# Reshaping a minibinder against a Demequina SRPBCC protein

The surface this binder covered took in a proline-rich loop, the faces of several strands and a helical stretch, with greasy side chains interspersed among histidines and acids. It belongs to an SRPBCC family protein from Demequina, and the sequence used here may be just one domain of that protein.

The target: MSMMSASRPWVDLDVHVDAPVHAVFEYCRDPRNIHDGDPVEVVDVELTDDGVGTTAHLDYPAPFPLEEDVDYTVTESLADQRLVYEARSSIWLRGHHRPHHDLPLDVFVWTFAPEDDGTRLRVEVHVEDPTLGSRLAHASFRDVVAARLDRIAEHFGGAASS

The starting design, an 80-residue minibinder: NLEELERRAIELARENVEGADDYDLTAKANPLSAGFTLVIVELKHKETGEERWFFAVFSPDGEYLPENTDENLYLVSYLR

Folding the sequences together gives this model.
Amino acid sequence: MSMMSASRPWVDLDVHVDAPVHAVFEYCRDPRNIHDGDPVEVVDVELTDDGVGTTAHLDYPAPFPLEEDVDYTVTESLADQRLVYEARSSIWLRGHHRPHHDLPLDVFVWTFAPEDDGTRLRVEVHVEDPTLGSRLAHASFRDVVAARLDRIAEHFGGAASS
Amino acid sequence: NLEELERRAIELARENVEGADDYDLTAKANPLSAGFTLVIVELKHKETGEERWFFAVFSPDGEYLPENTDENLYLVSYLR
């Protein structure tokens, strides 16, 4: 794991899920499931048989005149163990042929391990080019990831984590 | 309050956008998560109607985050 050990993740959280690893993994490999409950439209989902190369577009609401979408691409998928995807945001001006900004790439590393009769689900988020802005947003984004993990655990009937 | 941040964003646009005196400026504050605010300033040219845009991000304490546009939009991406 030398590439991951070369930098610290921006976010590193885990949760216990009261479901077998296979069930949790199959749920999480579909981008529509992990974004269920977010104010985003997940479109153009193309799931591959082995997971690698799965793609989707995430259409986020943005204040006029901005538009934001996110390109989602799975780069690693080890059944019942590990899921890695990349998210690249693009922001542009609505309705105009104007310059837009491609933001740095975010890498999400999901790991799944048996824990008791369920699953220990862990998420690391690595940012390509951490900036002052990413440092200022750290706690807010960490809370977003924590809420996603909590929703996944609740989906499988687990008690809300404290 | 948001109205004060709008006034401040207009002043910042006048200071940072070359030729801003040739434009009519209006601002709209957009609350983000965690108490941050994105203020979008429209600059509409008084004679030609040309539109330009200035973006200002304020911390929960009302502090302006004076970085380039890419870093401000980067913050919006994480706080949306």

The binder's three strands mostly met the target's P63–L66 stretch, reaching also to L136 and S140. Its second helix lay against the target's W10, H101, L103 and their neighbors. In each round, a script made swaps in the baseline, meaning the best design so far. All structures and binding effects described here came from computer prediction, not from experiments at the bench.

## Round 1: N30→R/F36→S/I40→L/Y74→R

The binder's N30 rested on target P63, F36 on L136, I40 on P63 and P65, and Y74 on L103 and P104. With all four swapped, the binder was predicted to bind far less strongly.

No reliable pose emerged. Trading two aromatic rings for polar side chains may have stripped away too much packing, but no single swap could be blamed.

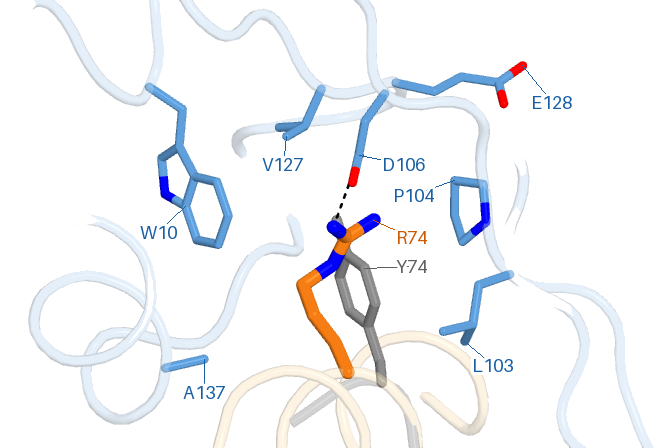
Y74→R near target W10, L103, P104 and D106, with the old side chain in gray, the new one in orange and target residues in blue. Only one of the repeated predictions is pictured each time, with dashes for its possible hydrogen bonds; a bond that most other predictions lack is treated as absent in the text.

## Round 2: F55→Y/L73→Y

Binder F55, on the third strand, leaned on target L66, while L73, on the second helix, met H101. With tyrosine at both positions, predicted binding appeared greatly diminished.

The complex again lacked a dependable pose. Each tyrosine brought a hydroxyl, which is costly to bury without a hydrogen-bond partner, so either could have been the problem.

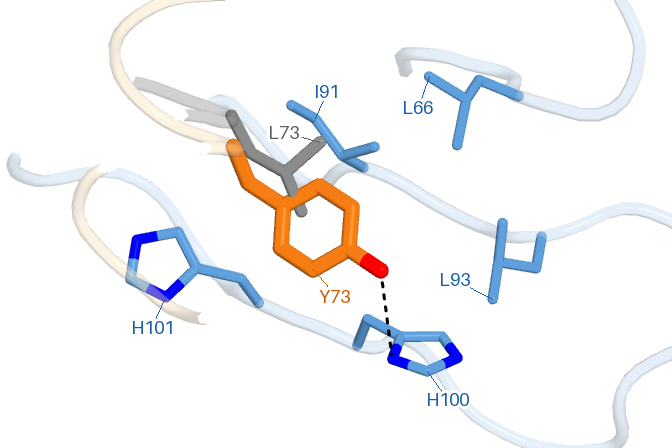
L73→Y beside target L66, I91, L93, H100 and H101.

## Round 3: L73→F

This round changed only L73, the binder leucine lying against target H101. The variant's computed binding was stronger than the baseline's.

F73 kept H101 and also reached L66, I91 and H100, while nearby binder residues picked up target L132, G133 and L136. The broad, nonpolar ring probably filled space that leucine had left open. This design became the baseline.

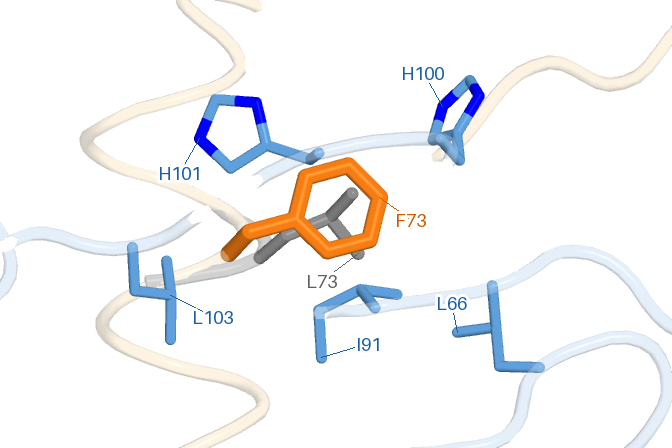
L73→F among target L66, I91, H100, H101 and L103.

## Round 4: N30→W/T69→S

Binder N30, on the first strand, touched target P63, and T69, on the second helix, grazed H101. Edited this way, the binder was expected to bind much less strongly.

W30 still met P63, but S69 made no lasting contact and the binder shifted, breaking the hydrogen bond from its D70 to target H101. The bulky tryptophan may have forced that move, though the serine was not tested separately.

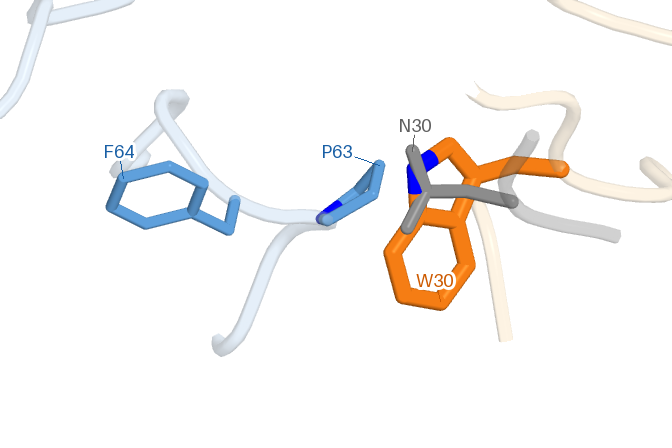
N30→W next to target P63 and F64.

## Round 5: Y74→D/S77→F

On the binder's second helix, Y74 lay against target P104, G133 and S134, and S77 hydrogen-bonded to E68. In the presence of both swaps, modelled binding appeared essentially unaffected.

D74 had no stable partner, and F77 only brushed target I91, L103 and S134. The binder moved, giving up helix contacts with H101, L132 and L66 while its strands gained packing on R135, L136 and S140. Those changes may have cancelled out. The baseline stayed.

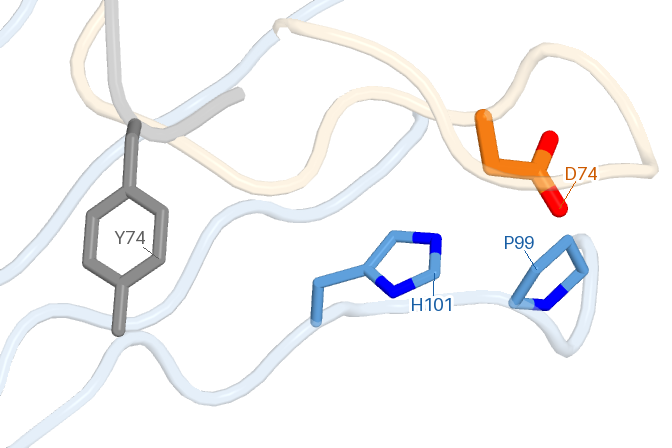
Y74→D near target P99 and H101, with the old binder superimposed on the new pose.

## Round 6: I40→M

Binder I40, on the second strand, sat against the target's P63 and P65. The methionine variant's predicted binding was far weaker than the baseline's.

No convincing pose was found, and this time a single swap was responsible. Methionine is greasy too, so shape likely mattered: the stiff, β-branched isoleucine favors strands and may fit the proline rings better than a long, flexible chain.

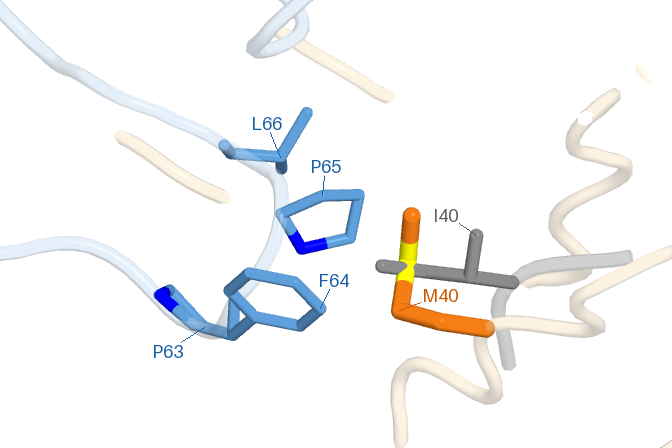
I40→M facing target P63, F64, P65 and L66.

## Round 7: E71→K

Binder E71, on the second helix, rested on target L132. With its charge reversed, the binder was predicted to bind about as strongly as before.

K71 also rested on L132, and neighboring residues traded contacts with target G133 and S134 for more with L132. The contact probably relied on the carbon stem that glutamate and lysine share. The swap was not kept from this round.

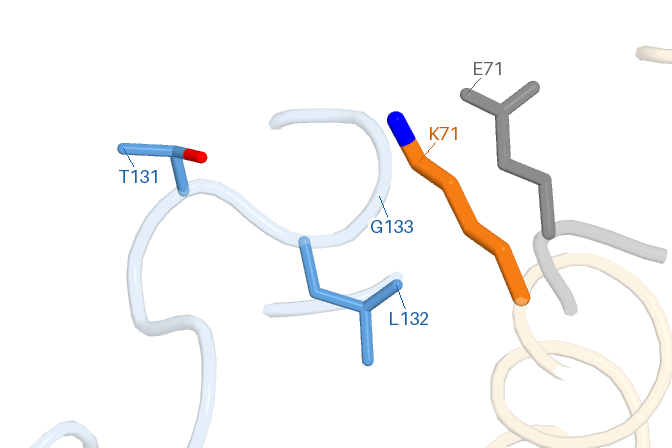
E71→K beside target T131, L132 and G133.

## Round 8: S33→R/F36→Y/E71→K/Y74→F

Binder S33 hydrogen-bonded to target S140, F36 skimmed L136, E71 met L132, and Y74 covered P104, G133 and S134. With these four swaps, computed binding appeared enhanced.

R33 kept the bond to S140, Y36 settled on L136 and hydrogen-bonded to S134, and K71 touched L132 only lightly. F74 lay against W10, V127, L132 and G133, a largely nonpolar patch that should suit a ring without a hydroxyl. Elsewhere, binder P60 reached L136 and R80 bonded to target Y60. The credit could not be divided, and all four swaps entered the baseline.

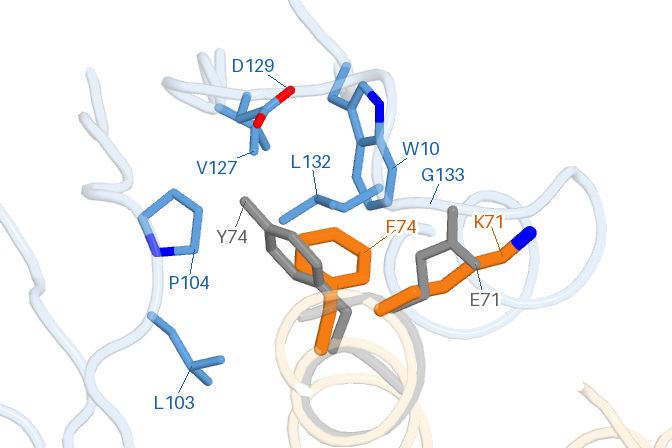
Y74→F and E71→K with target W10, V127, D129, L132 and G133.

## Round 9: F74→I

Binder F74 was in contact with target W10, V127, L132 and G133. The isoleucine variant's predicted binding was on par with the baseline's.

I74 held on to L132 and otherwise turned to L103 and P104, while binder Y36 and P60 lost their packing on L136. The site apparently offered more than one way to seat a side chain. F74 remained.

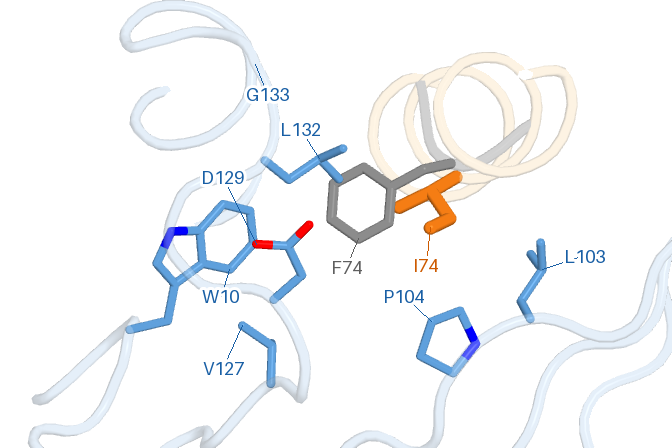
F74→I among target W10, L103, P104, V127 and L132.

## Round 10: L79→W

Binder L79, at the end of the second helix, rested on target A137. With tryptophan there, the binder was expected to bind less strongly.

W79 found no consistent contact, and the hydrogen bonds from binder Y36 to S134 and from D70 to H101 disappeared. The ring was probably too large to lie against the target helix as leucine had.

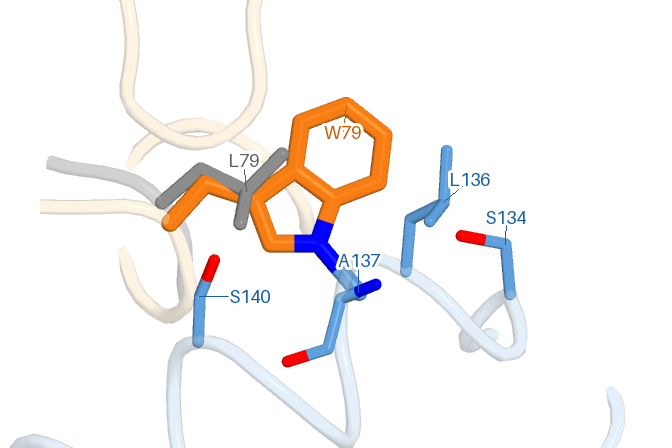
L79→W near target S134, L136, A137 and S140.

## Round 11: L38→V/I40→Y

On the binder's second strand, L38 grazed target P63 and L66, and I40 sat on P63 and P65. With this pair of swaps, modelled binding appeared sharply diminished.

No trustworthy pose resulted. Leucine, methionine and now tyrosine at position 40 had all accompanied this outcome, suggesting a close fit for isoleucine, although V38 may have contributed here.

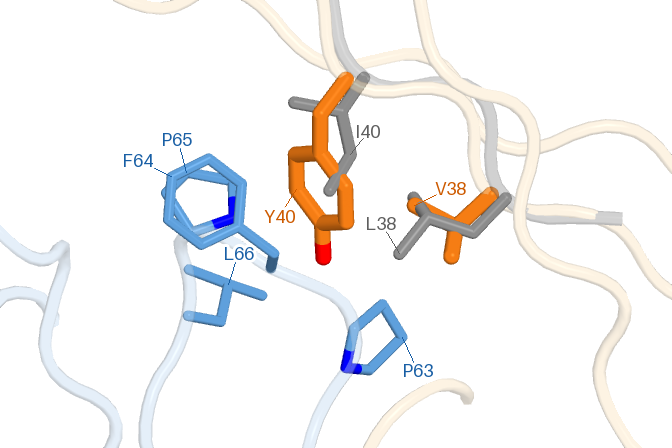
I40→Y and L38→V opposite target P63, F64, P65 and L66.

## Round 12: R33→K/L38→Q

Binder R33 hydrogen-bonded to target S140, and L38 lay at the edge of P63 and L66. This variant's computed binding was much weaker than the baseline's.

K33 merely brushed S140 and V144, Q38 stayed in light contact with P63 and L66, and binder Y36 lost its bond to S134. Since serine and arginine had both bonded to S140, that bond may matter more than positive charge. A polar glutamine beside nonpolar residues could equally have hurt.

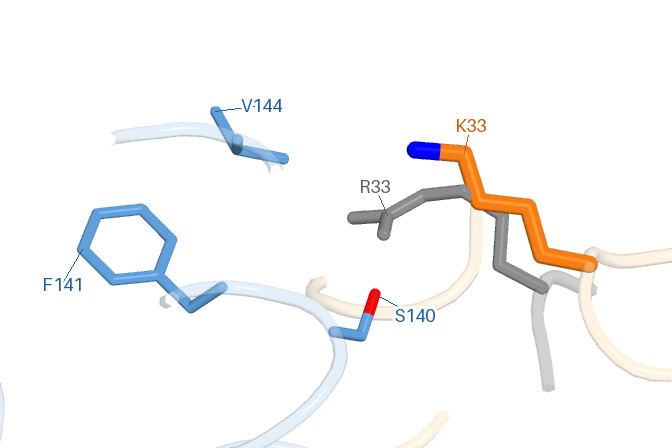
R33→K beside target S140, F141 and V144.

## Round 13: D70→F

Binder D70, on the second helix, hydrogen-bonded to target H101 and lay against both H101 and L132. With phenylalanine in its place, the binder was predicted to bind less strongly.

F70 made no lasting contact, and the pose shifted, separating binder F73 from H100 and Y36 from its hydrogen-bond partner S134. Aspartate's bond to the histidine probably helped position the helix, something a nonpolar ring could not do in the same way.

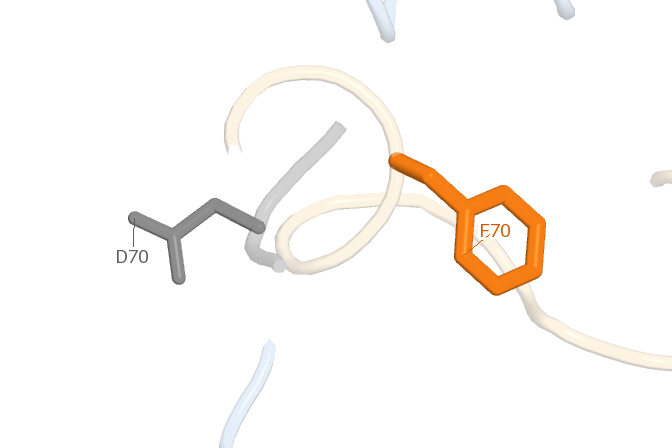
D70→F with the old binder superimposed on the new pose, and no target residue near enough to draw.

## Round 14: D70→I/R80→A

Binder D70 bonded to target H101, while the terminal R80 formed a salt bridge with E68 and both hydrogen-bonded to and lay against Y60. With both replaced, predicted binding appeared greatly diminished.

I70 had no steady partner, and A80 only skimmed target Y60 and R148. The binder moved, and its F73 came away from I91, H100 and H101. Losing polar anchors at both ends of the helix likely let it slide, though R80's share was not isolated.

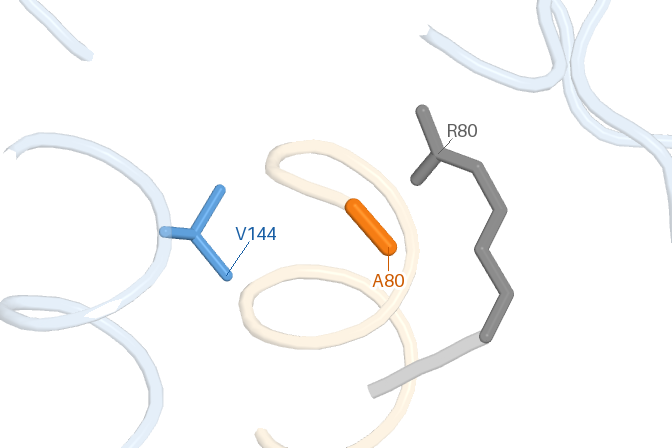
R80→A near target V144, with the old binder superimposed on the new pose.

## Round 15: S59→L/T69→P

Binder S59, in a loop, had no regular contact with the target, and T69 rested on H101. The doubly swapped variant's modelled binding was stronger than the baseline's.

L59 likewise stayed off the target and P69 barely reached H101, so their own contacts did not explain the gain. Elsewhere, binder I40 picked up L66, W53 gained L93 and F55 gained H100, while D70 and Y78 lost some packing. The swaps may have subtly reshaped or stiffened the binder. Both were carried forward.

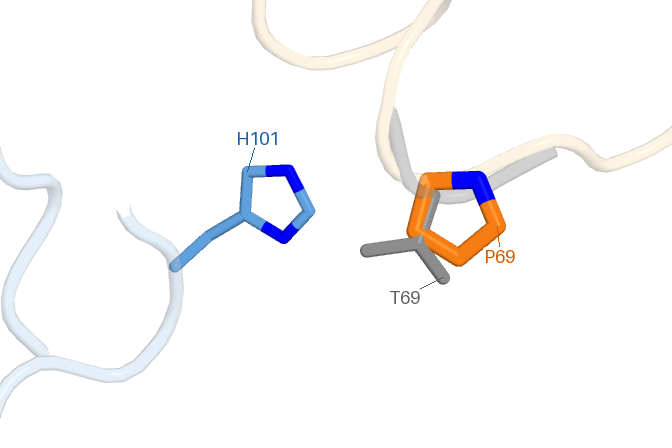
T69→P next to target H101.

## Round 16: F73→L/F74→R

Binder F73 sat among target L66, I91, H100 and H101, and F74 against W10, V127, L132 and G133. With both rings swapped out, the binder was expected to bind far less strongly.

L73 only grazed I91, H100 and H101, and R74 turned toward L103 and P104. Reversing round 3 probably accounted for part of the loss. Arginine may have added to it, but was never tried alone at position 74.

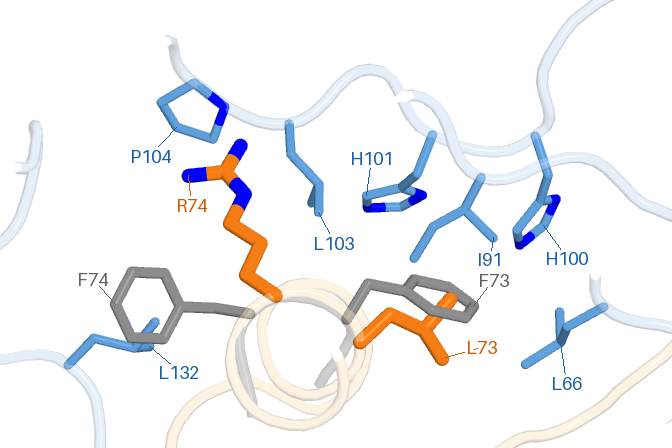
F74→R and F73→L with target L66, I91, H100, H101, L103 and P104.

## Round 17: R33→V/W53→M

Binder R33 bonded to target S140, and W53, on the third strand, spanned F64, P65 and L93. In the presence of these swaps, computed binding appeared severely diminished.

No credible pose was found. Valine's side chain cannot hydrogen-bond and methionine lacks tryptophan's broad face, so either loss might have been responsible.

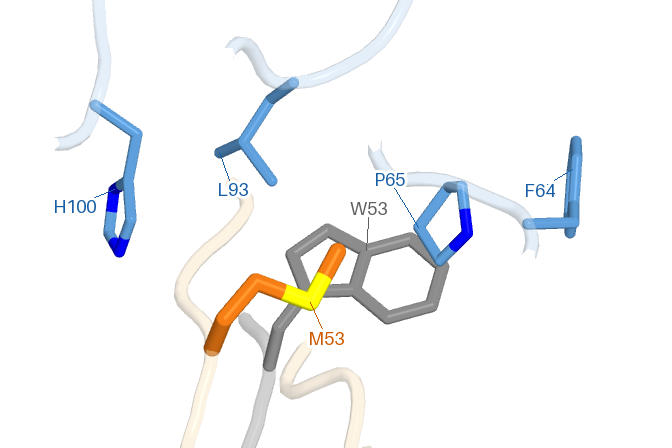
W53→M beside target F64, P65, L93 and H100.

## What this target wants from a binder

The best design came from round 15 and carried S33→R/F36→Y/S59→L/T69→P/E71→K/L73→F/Y74→F. It was predicted to bind far more strongly than the starting design, with a confidently modelled interface.

The final design: NLEELERRAIELARENVEGADDYDLTAKANPLRAGYTLVIVELKHKETGEERWFFAVFLPDGEYLPENPDKNFFLVSYLR

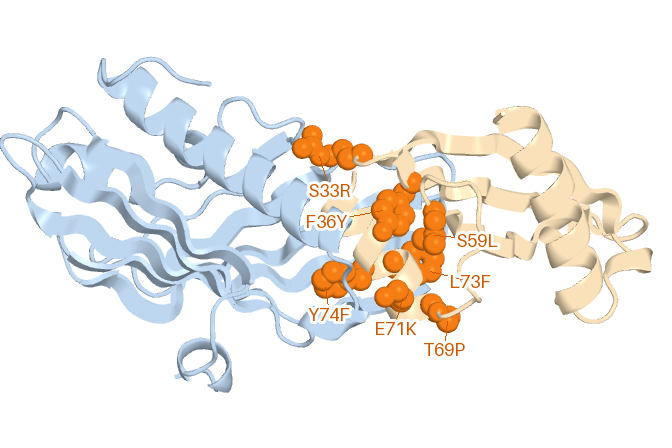
The whole final complex, with the target in pale blue, the binder in pale orange and side chains that differ from the start as orange spheres.

The predictions favored close-fitting nonpolar side chains. The clearest cases were binder I40, against target P63, P65 and L66, and F73, among L66, I91, H100 and H101. Binder W53 and F55 extended this surface, L79 covered target A137, and Y78 lay on W10 and F141 while bonding to D106, though Y78 was never varied.

They also favored keeping polar partners around that core: binder D70 for target H101, R80 for E68 and Y60, Y36 for S134, and a hydrogen-bonding side chain at 33 for S140. Apart from D70, the evidence for these came from combined swaps. Position 71 accepted either charge, and position 74 did about equally well with phenylalanine or isoleucine.

The predictions argued against replacing I40, shrinking F73, putting tryptophan at 79 or making position 70 nonpolar. Tryptophan at 30, arginine at 74, tyrosines at 55 and 73, and changes to L38 or W53 also warranted caution, though each was seen only alongside other swaps.